Side-chain swaps in a minibinder against a rice HTH OST-type domain

The target is the HTH OST-type domain of putative zinc finger CCCH domain-containing protein 51 from Oryza sativa subsp. japonica.

Target sequence: SLSKLDMEIRELLIGIPPPVAVDRLPSMYFEKYGKPLRPDGWLTESQQHGRTGCSLTSLLMGLNTIRVVEREHGQYHVVLVE

Starting binder sequence: MPLAGMTPAELEAEIERLFRILLGLQRERRRLEREIAESGDSAERRRLEREAERAEREYQRILARFREVIAAAA

Here is the predicted structure of the unmutated complex.
């Protein structure tokens, strides 16, 4: 279920000025929760080598608490949904 | 396409397909918003606003399907 991830991302973003670059989320998530931000069963870190945010951006787009927006040429950001 | 019987590879392909559609709709909505902001004619502005509403409805429809596929793949 994605419900736990949805809650964790919401908690991570509360109090942080929007928008937040998707590329920053893995380090922020690791610092707060002590675990890597990975889609369960989707891609391994080796399969994601040399790519930023493509599979992660897809997962995030499916969450209910945030909206993924494209700023420039594949530069994705998230904002909390009010 | 029904989710029952889709393999993991088919689900991943559907996720990628829907993701591209969602991005396209966001880009269309952003373009329309710029045109609305630049419009000086009220009739043209209203037409553009209706187009933006249609794009948003389609975005929400595709997003609902996308969430179903994501949940099935998780």
């Amino acid at each position: 279920s994605l419900s736990k991830l949805d809650m964790e991302i919401r908690e991570l973003l509360i109090g942080i000025p929007p928008p937040v670059a998707v590329d920053r989320l893995p380090s922020m998530y690791f610092e707060k929760y002590g675990k890597p931000l990975r889609p369960d069963g989707w891609l391994t870190e080796s399969q994601q080598h040399g790519r930023t945010g493509c599979s992660l951006t897809s997962l995030l787009m499916g969450l209910n608490t945030i909206r993924v927006v494209e700023r420039e040429h594949g530069q994705y950001h998230v904002v909390l949904v009010e | 396409m029904p989710l029952a019987g889709m393999t993991p590879a088919e689900l991943e392909a559907e996720i990628e397909r829907l993701f591209r559609i969602l991005l396209g709709l966001q880009r269309e909505r952003r373009r329309l918003e710029r045109e609305i902001a630049e419009s000086g004619d009220s009739a043209e502005r209203r037409r553009l606003e209706r187009e933006a509403e249609r794009a948003e409805r389609e975005y929400q429809r595709i997003l609902a399907r996308f969430r179903e596929v994501i949940a099935a793949a998780a």

All structures are computed models, and the effects on binding are estimates that have not been tested by experiment.

(1) The first candidate carries Y59E in binder helix 2. Judged against the starting template, its predicted hold on the target is neither firmer nor looser. The tyrosine only grazes target R67, and the glutamate finds no lasting partner. Binder E12 and E16 gain salt bridges to target R51 without evident net benefit, and the swap is not kept.

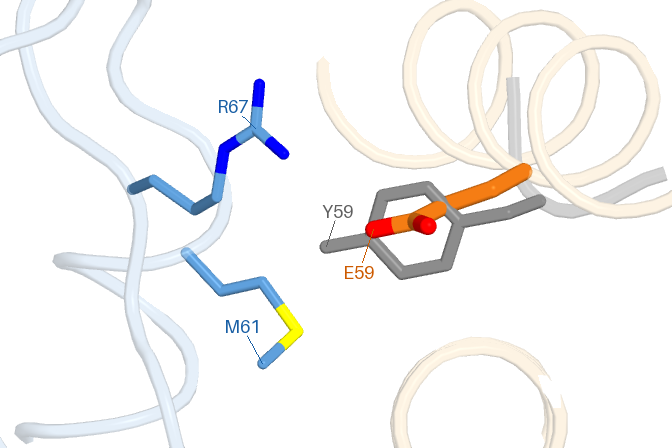
Y59E beside target M61 and R67, with the old side chain in gray, the new one in orange and target residues in blue. The close-ups each come from a single predicted structure, whose polar contacts are dashed; the description keeps to bonds found in a majority of the models.

(2) Under A73Y, near the end of helix 2, the interface is predicted to become stronger. The alanine scarcely reaches target W42, whereas the tyrosine rests against target C54. The larger side chain probably covers surface that a methyl group leaves open. This candidate becomes the template.

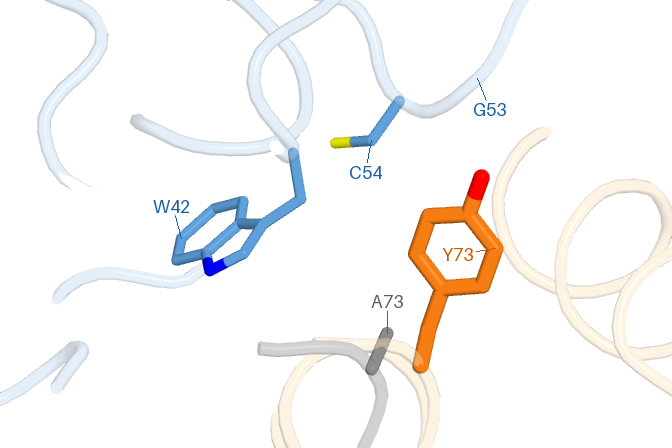
A73Y with target W42, G53 and C54.

(3) If R67F is made in helix 2, the binder is expected to bind far worse. Binder R67 hydrogen-bonds to the backbone of target G62 and L63 and to target N64, and also lies against G62 and N64. With phenylalanine, the binder cannot be placed reliably on the target, plausibly because the ring supplies none of these hydrogen bonds. The arginine stays.

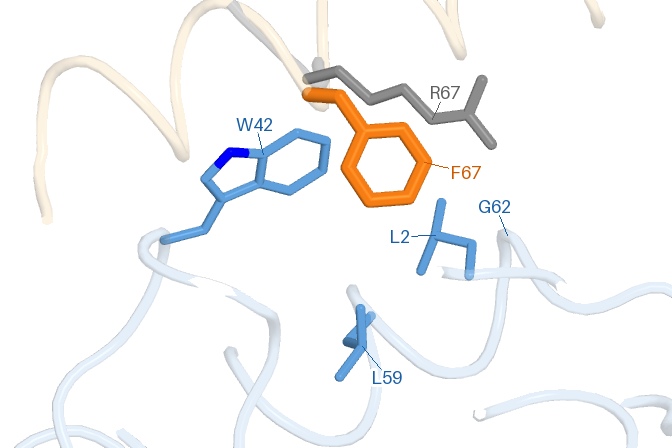
R67F with target L2, W42, L59 and G62, the old binder superimposed on the new pose.

(4) Compared with the template, the R30N candidate has a looser predicted hold. The arginine, in helix 1, donates a hydrogen bond to the backbone of target E70, while asparagine appears too short to do more than brush that residue. New packing elsewhere, including binder Q26 on target V69, does not make up the difference, and R30 is retained.

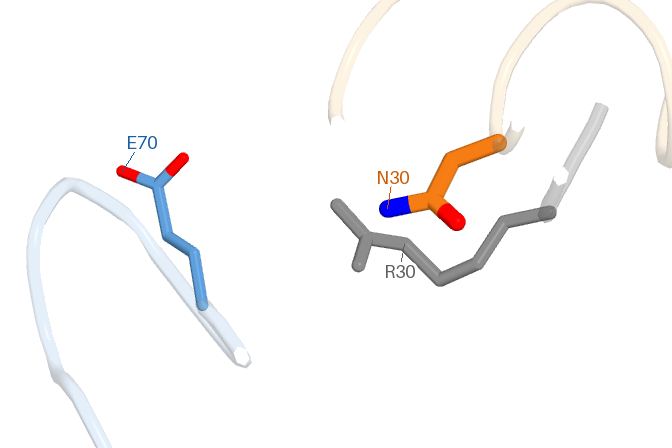
R30N beside target E70.

(5) With F66V in helix 2, the modeled interface becomes weaker. The phenylalanine spreads over S58, M61 and G62 on a target helix, but valine keeps only a glancing contact with M61, suggesting that this surface needs a broad ring. Binder R30 also loses its hydrogen bond to target E70, and binder E56 its salt bridge to target R67. The swap is dropped.

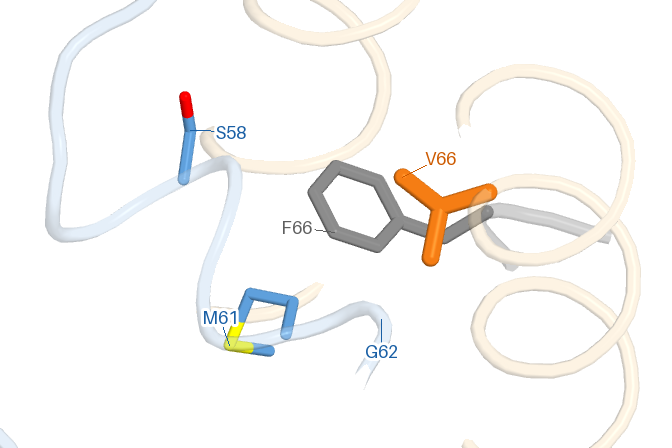
F66V with target S58, M61 and G62.

(6) If L23R is introduced in helix 1, predicted binding is worse. Leucine packs against target Y76, whereas arginine only skims Y76 and target E70. A flexible, charged side chain seems a poor substitute for a compact nonpolar one beside this ring. Binder F19 also loses contact with target S58, and the template is unchanged.

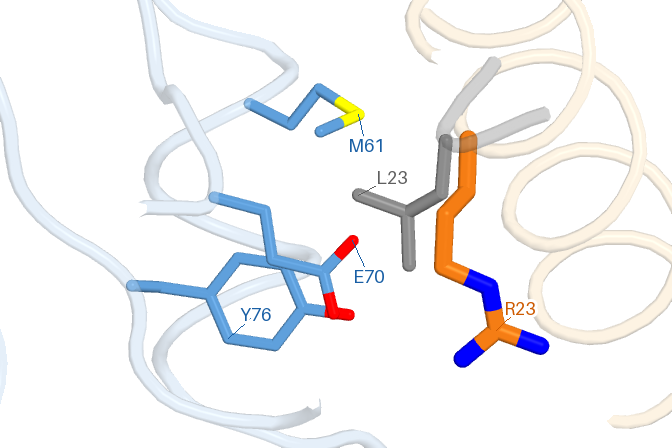
L23R with target M61, E70 and Y76.

(7) Relative to the template, the Y59I candidate's computed hold is looser. The tyrosine lightly touches target R67 and V68, and isoleucine makes no persistent contact. So small a local loss hardly explains the result. The cost may be indirect, since binder Q26 loses its hydrogen bond to the backbone of target V68, and β-branched residues tend to suit helices poorly. Y59 remains.

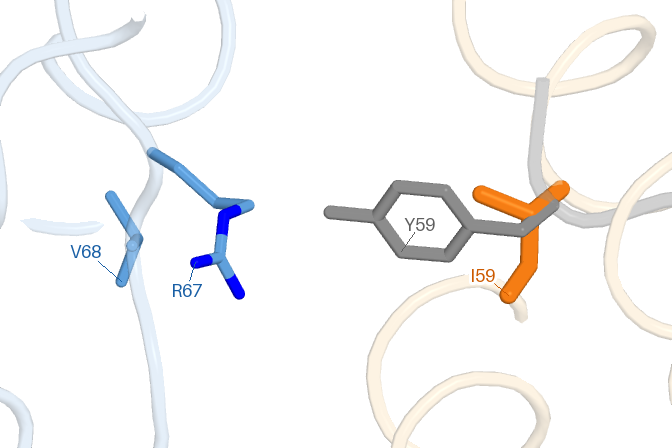
Y59I beside target R67 and V68.

(8) Under Y73S, the interface is expected to become much weaker. The ring that lies on target C54 is removed, and the model no longer settles on a trustworthy binding arrangement. Size alone is an incomplete explanation, because the starting binder docks with alanine here. Serine's polarity and lower helix propensity may add to the penalty. The template keeps Y73.

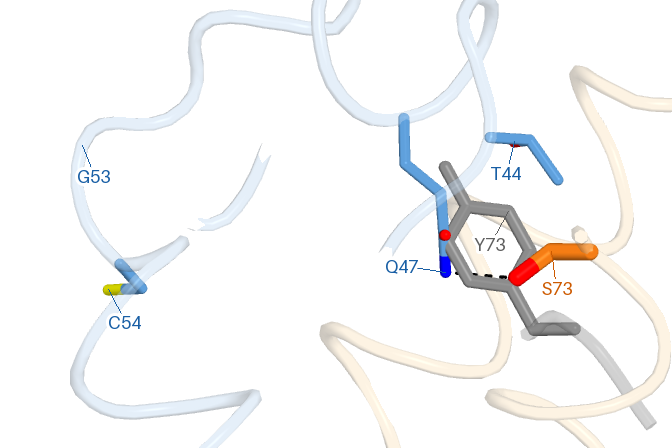
Y73S with target T44, Q47, G53 and C54.

(9) If R29W is made in helix 1, the binder is predicted to bind about equally well. The swap removes a positive charge that sits close to target R67, but the tryptophan finds no stable contact, and the salt bridge from binder E56 to target R67 disappears. Any relief of repulsion may be small or offset. The swap is not adopted.

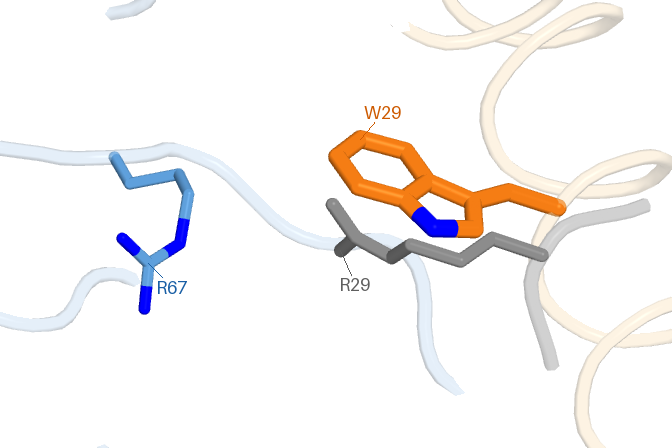
R29W beside target R67.

(10) Judged against the template, a candidate combining F19L and Y73A has a far looser predicted hold. Binder F19, in helix 1, nestles among target T57, S58, M61 and Y76, while binder Y73 covers target C54. With both rings gone, the binder's placement is uncertain. Y73A undoes an earlier gain and likely contributes, but the share due to F19L cannot be separated. Neither swap is kept.

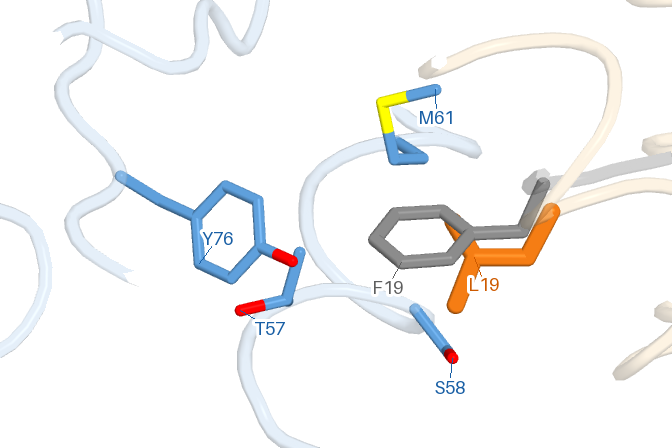
F19L with target T57, S58, M61 and Y76.

(11) Under Y59F, the modeled interface becomes neither stronger nor weaker. The faint contacts with target R67 and V68 vanish, and among other small shifts binder Y73 gains a hydrogen bond to the backbone of target G41. Together with Y59E, this suggests that neither the hydroxyl nor the ring at binder position 59 is essential. The template stands.

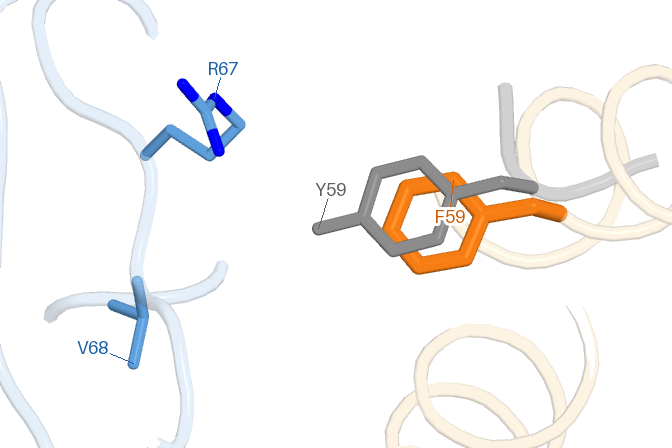
Y59F beside target R67 and V68.

(12) If E12R is made, early in helix 1, the binder is expected to bind better. The glutamate only grazes target T52 and G53, whereas arginine lies along both and extends to target C54. Its longer reach probably accounts for the closer fit, as it forms no salt bridge. Binder Y73 also hydrogen-bonds to the backbone of target G41. R12 joins Y73 in the template.

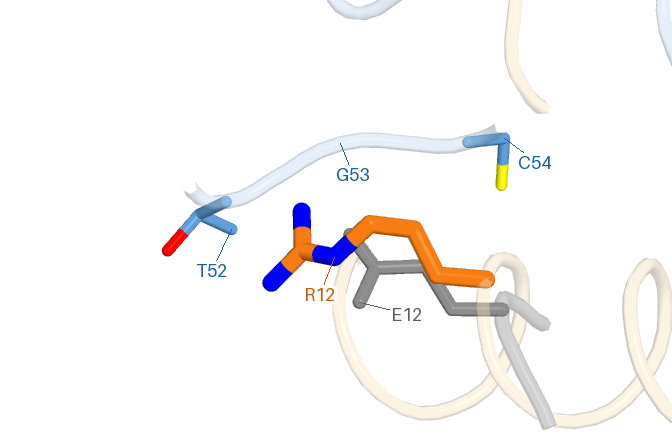
E12R with target T52, G53 and C54.

(13) Set against this template, the Q26K candidate's predicted hold is far looser. The glutamine, in helix 1, hydrogen-bonds to the backbone of V68 and E70 in a target strand. With lysine, no dependable docking emerges. Lysine cannot both donate and accept hydrogen bonds as an amide does, and its charge may be repelled by nearby target R67. The swap is discarded.

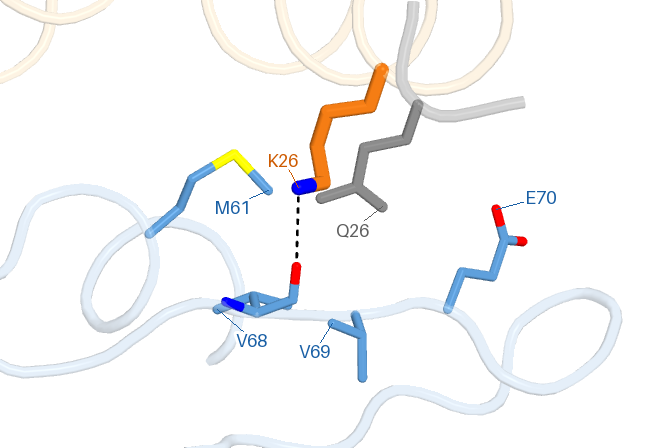
Q26K with target M61, V68, V69 and E70.

(14) With F66Y, the computed interface becomes stronger. The ring still sits on target M61 and G62, and the added hydroxyl forms a hydrogen bond to the backbone of target S58. Tyrosine thus appears to preserve the coverage that valine lacks while adding a polar anchor. Although binder R12 slips off target T52, this candidate becomes the template.

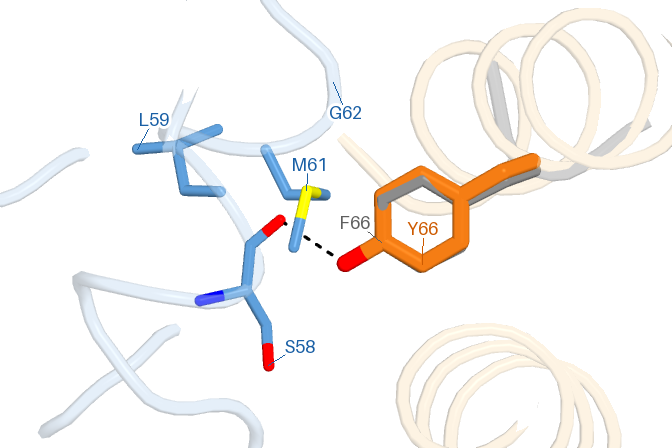
F66Y with target S58, L59, M61 and G62.

(15) If R12K is made, the binder is predicted to bind worse. Arginine packs against target G53 and C54, whereas lysine hydrogen-bonds to the backbone of target T52 and lies against target R51, bringing like charges together. Positive charge alone therefore seems insufficient here, and where the side chain settles probably matters more. R12 is retained.

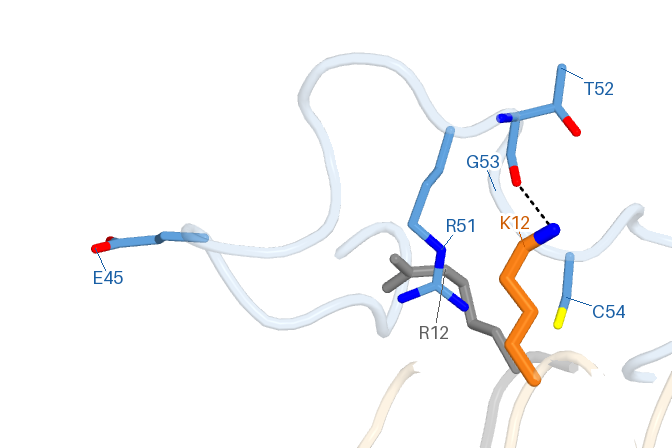
R12K with target E45, R51, T52, G53 and C54.

(16) Compared with the template, a candidate carrying L3V and Q26E has a slightly firmer predicted hold. Binder position 3 lies in a loop and has no lasting target contact with either residue. At position 26, glutamate trades the hydrogen bonds to the backbone of target V68 and E70 for packing on target R67 and V69 and a salt bridge to that arginine. Binder R30 loses its polar links to target E70, which may limit the gain. Both swaps enter the template.

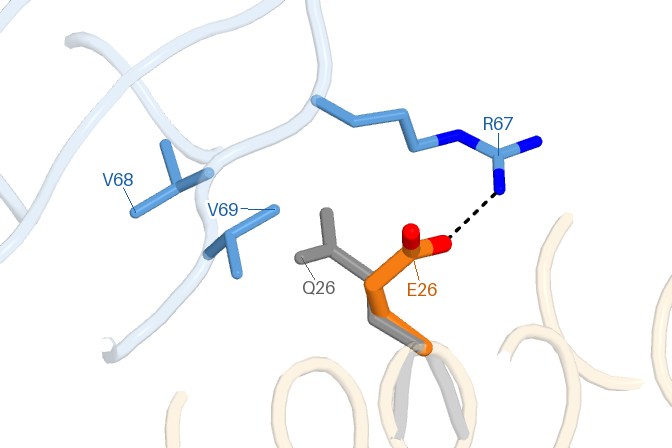
Q26E with target R67, V68 and V69, the old binder superimposed on the new pose.

(17) Under E26Q, with V3 left in place, the interface is predicted to become weaker. Glutamine recovers its hydrogen bonds to the backbone of target V68 and E70, but target R67 loses its salt bridges to binder positions 26 and 56. This reversal isolates position 26 and supports glutamate as a source of the preceding gain. Taken with Q26K, it points to a preference for negative charge here. E26 stays.

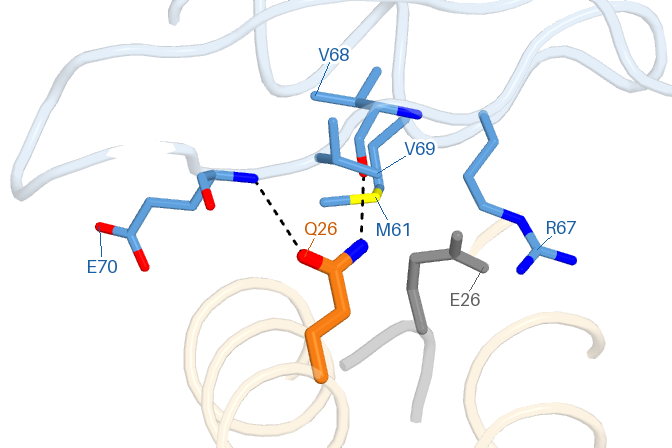
E26Q with target M61, R67, V68, V69 and E70.

The best design overall is candidate 16, which carries L3V, E12R, Q26E, F66Y and A73Y. Its interface is modeled with confidence, and it is predicted to bind far better than the starting binder.

Final binder sequence: MPVAGMTPAELRAEIERLFRILLGLERERRRLEREIAESGDSAERRRLEREAERAEREYQRILARYREVIAAYA

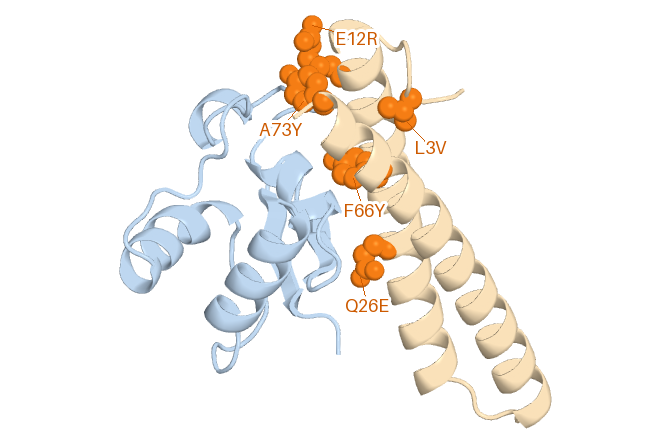
The whole final complex, with the target in pale blue, the binder in pale orange and side chains that differ from the start as orange spheres.

For this target, the predictions favor an aromatic and nonpolar center over the helix bearing target S58, M61 and G62. Binder F19, L22, L23 and Y66 gather around target M61, with F19 and L23 also reaching target Y76. Of the residues tried at binder position 66, tyrosine does best, apparently because it both packs and bonds to the backbone. Alongside this center, binder I70 meets target L2 and W42, a large ring at position 73 covers target W42 and C54, and arginine at position 12 also reaches C54.

The favored polar contacts are an acidic residue at binder position 26, facing target R67, and arginine at binder position 67, which in the final model bonds to the backbone of target G62 and pairs with target D6. Binder R27 pairs with target E70, and arginine is preferred to asparagine at position 30. Binder positions 29 and 59 are more tolerant, although isoleucine at 59 is disfavored. The predictions argue against small side chains at binder positions 66 and 73, arginine at 23, lysine at 12 or 26, and a nonpolar ring in place of binder R67.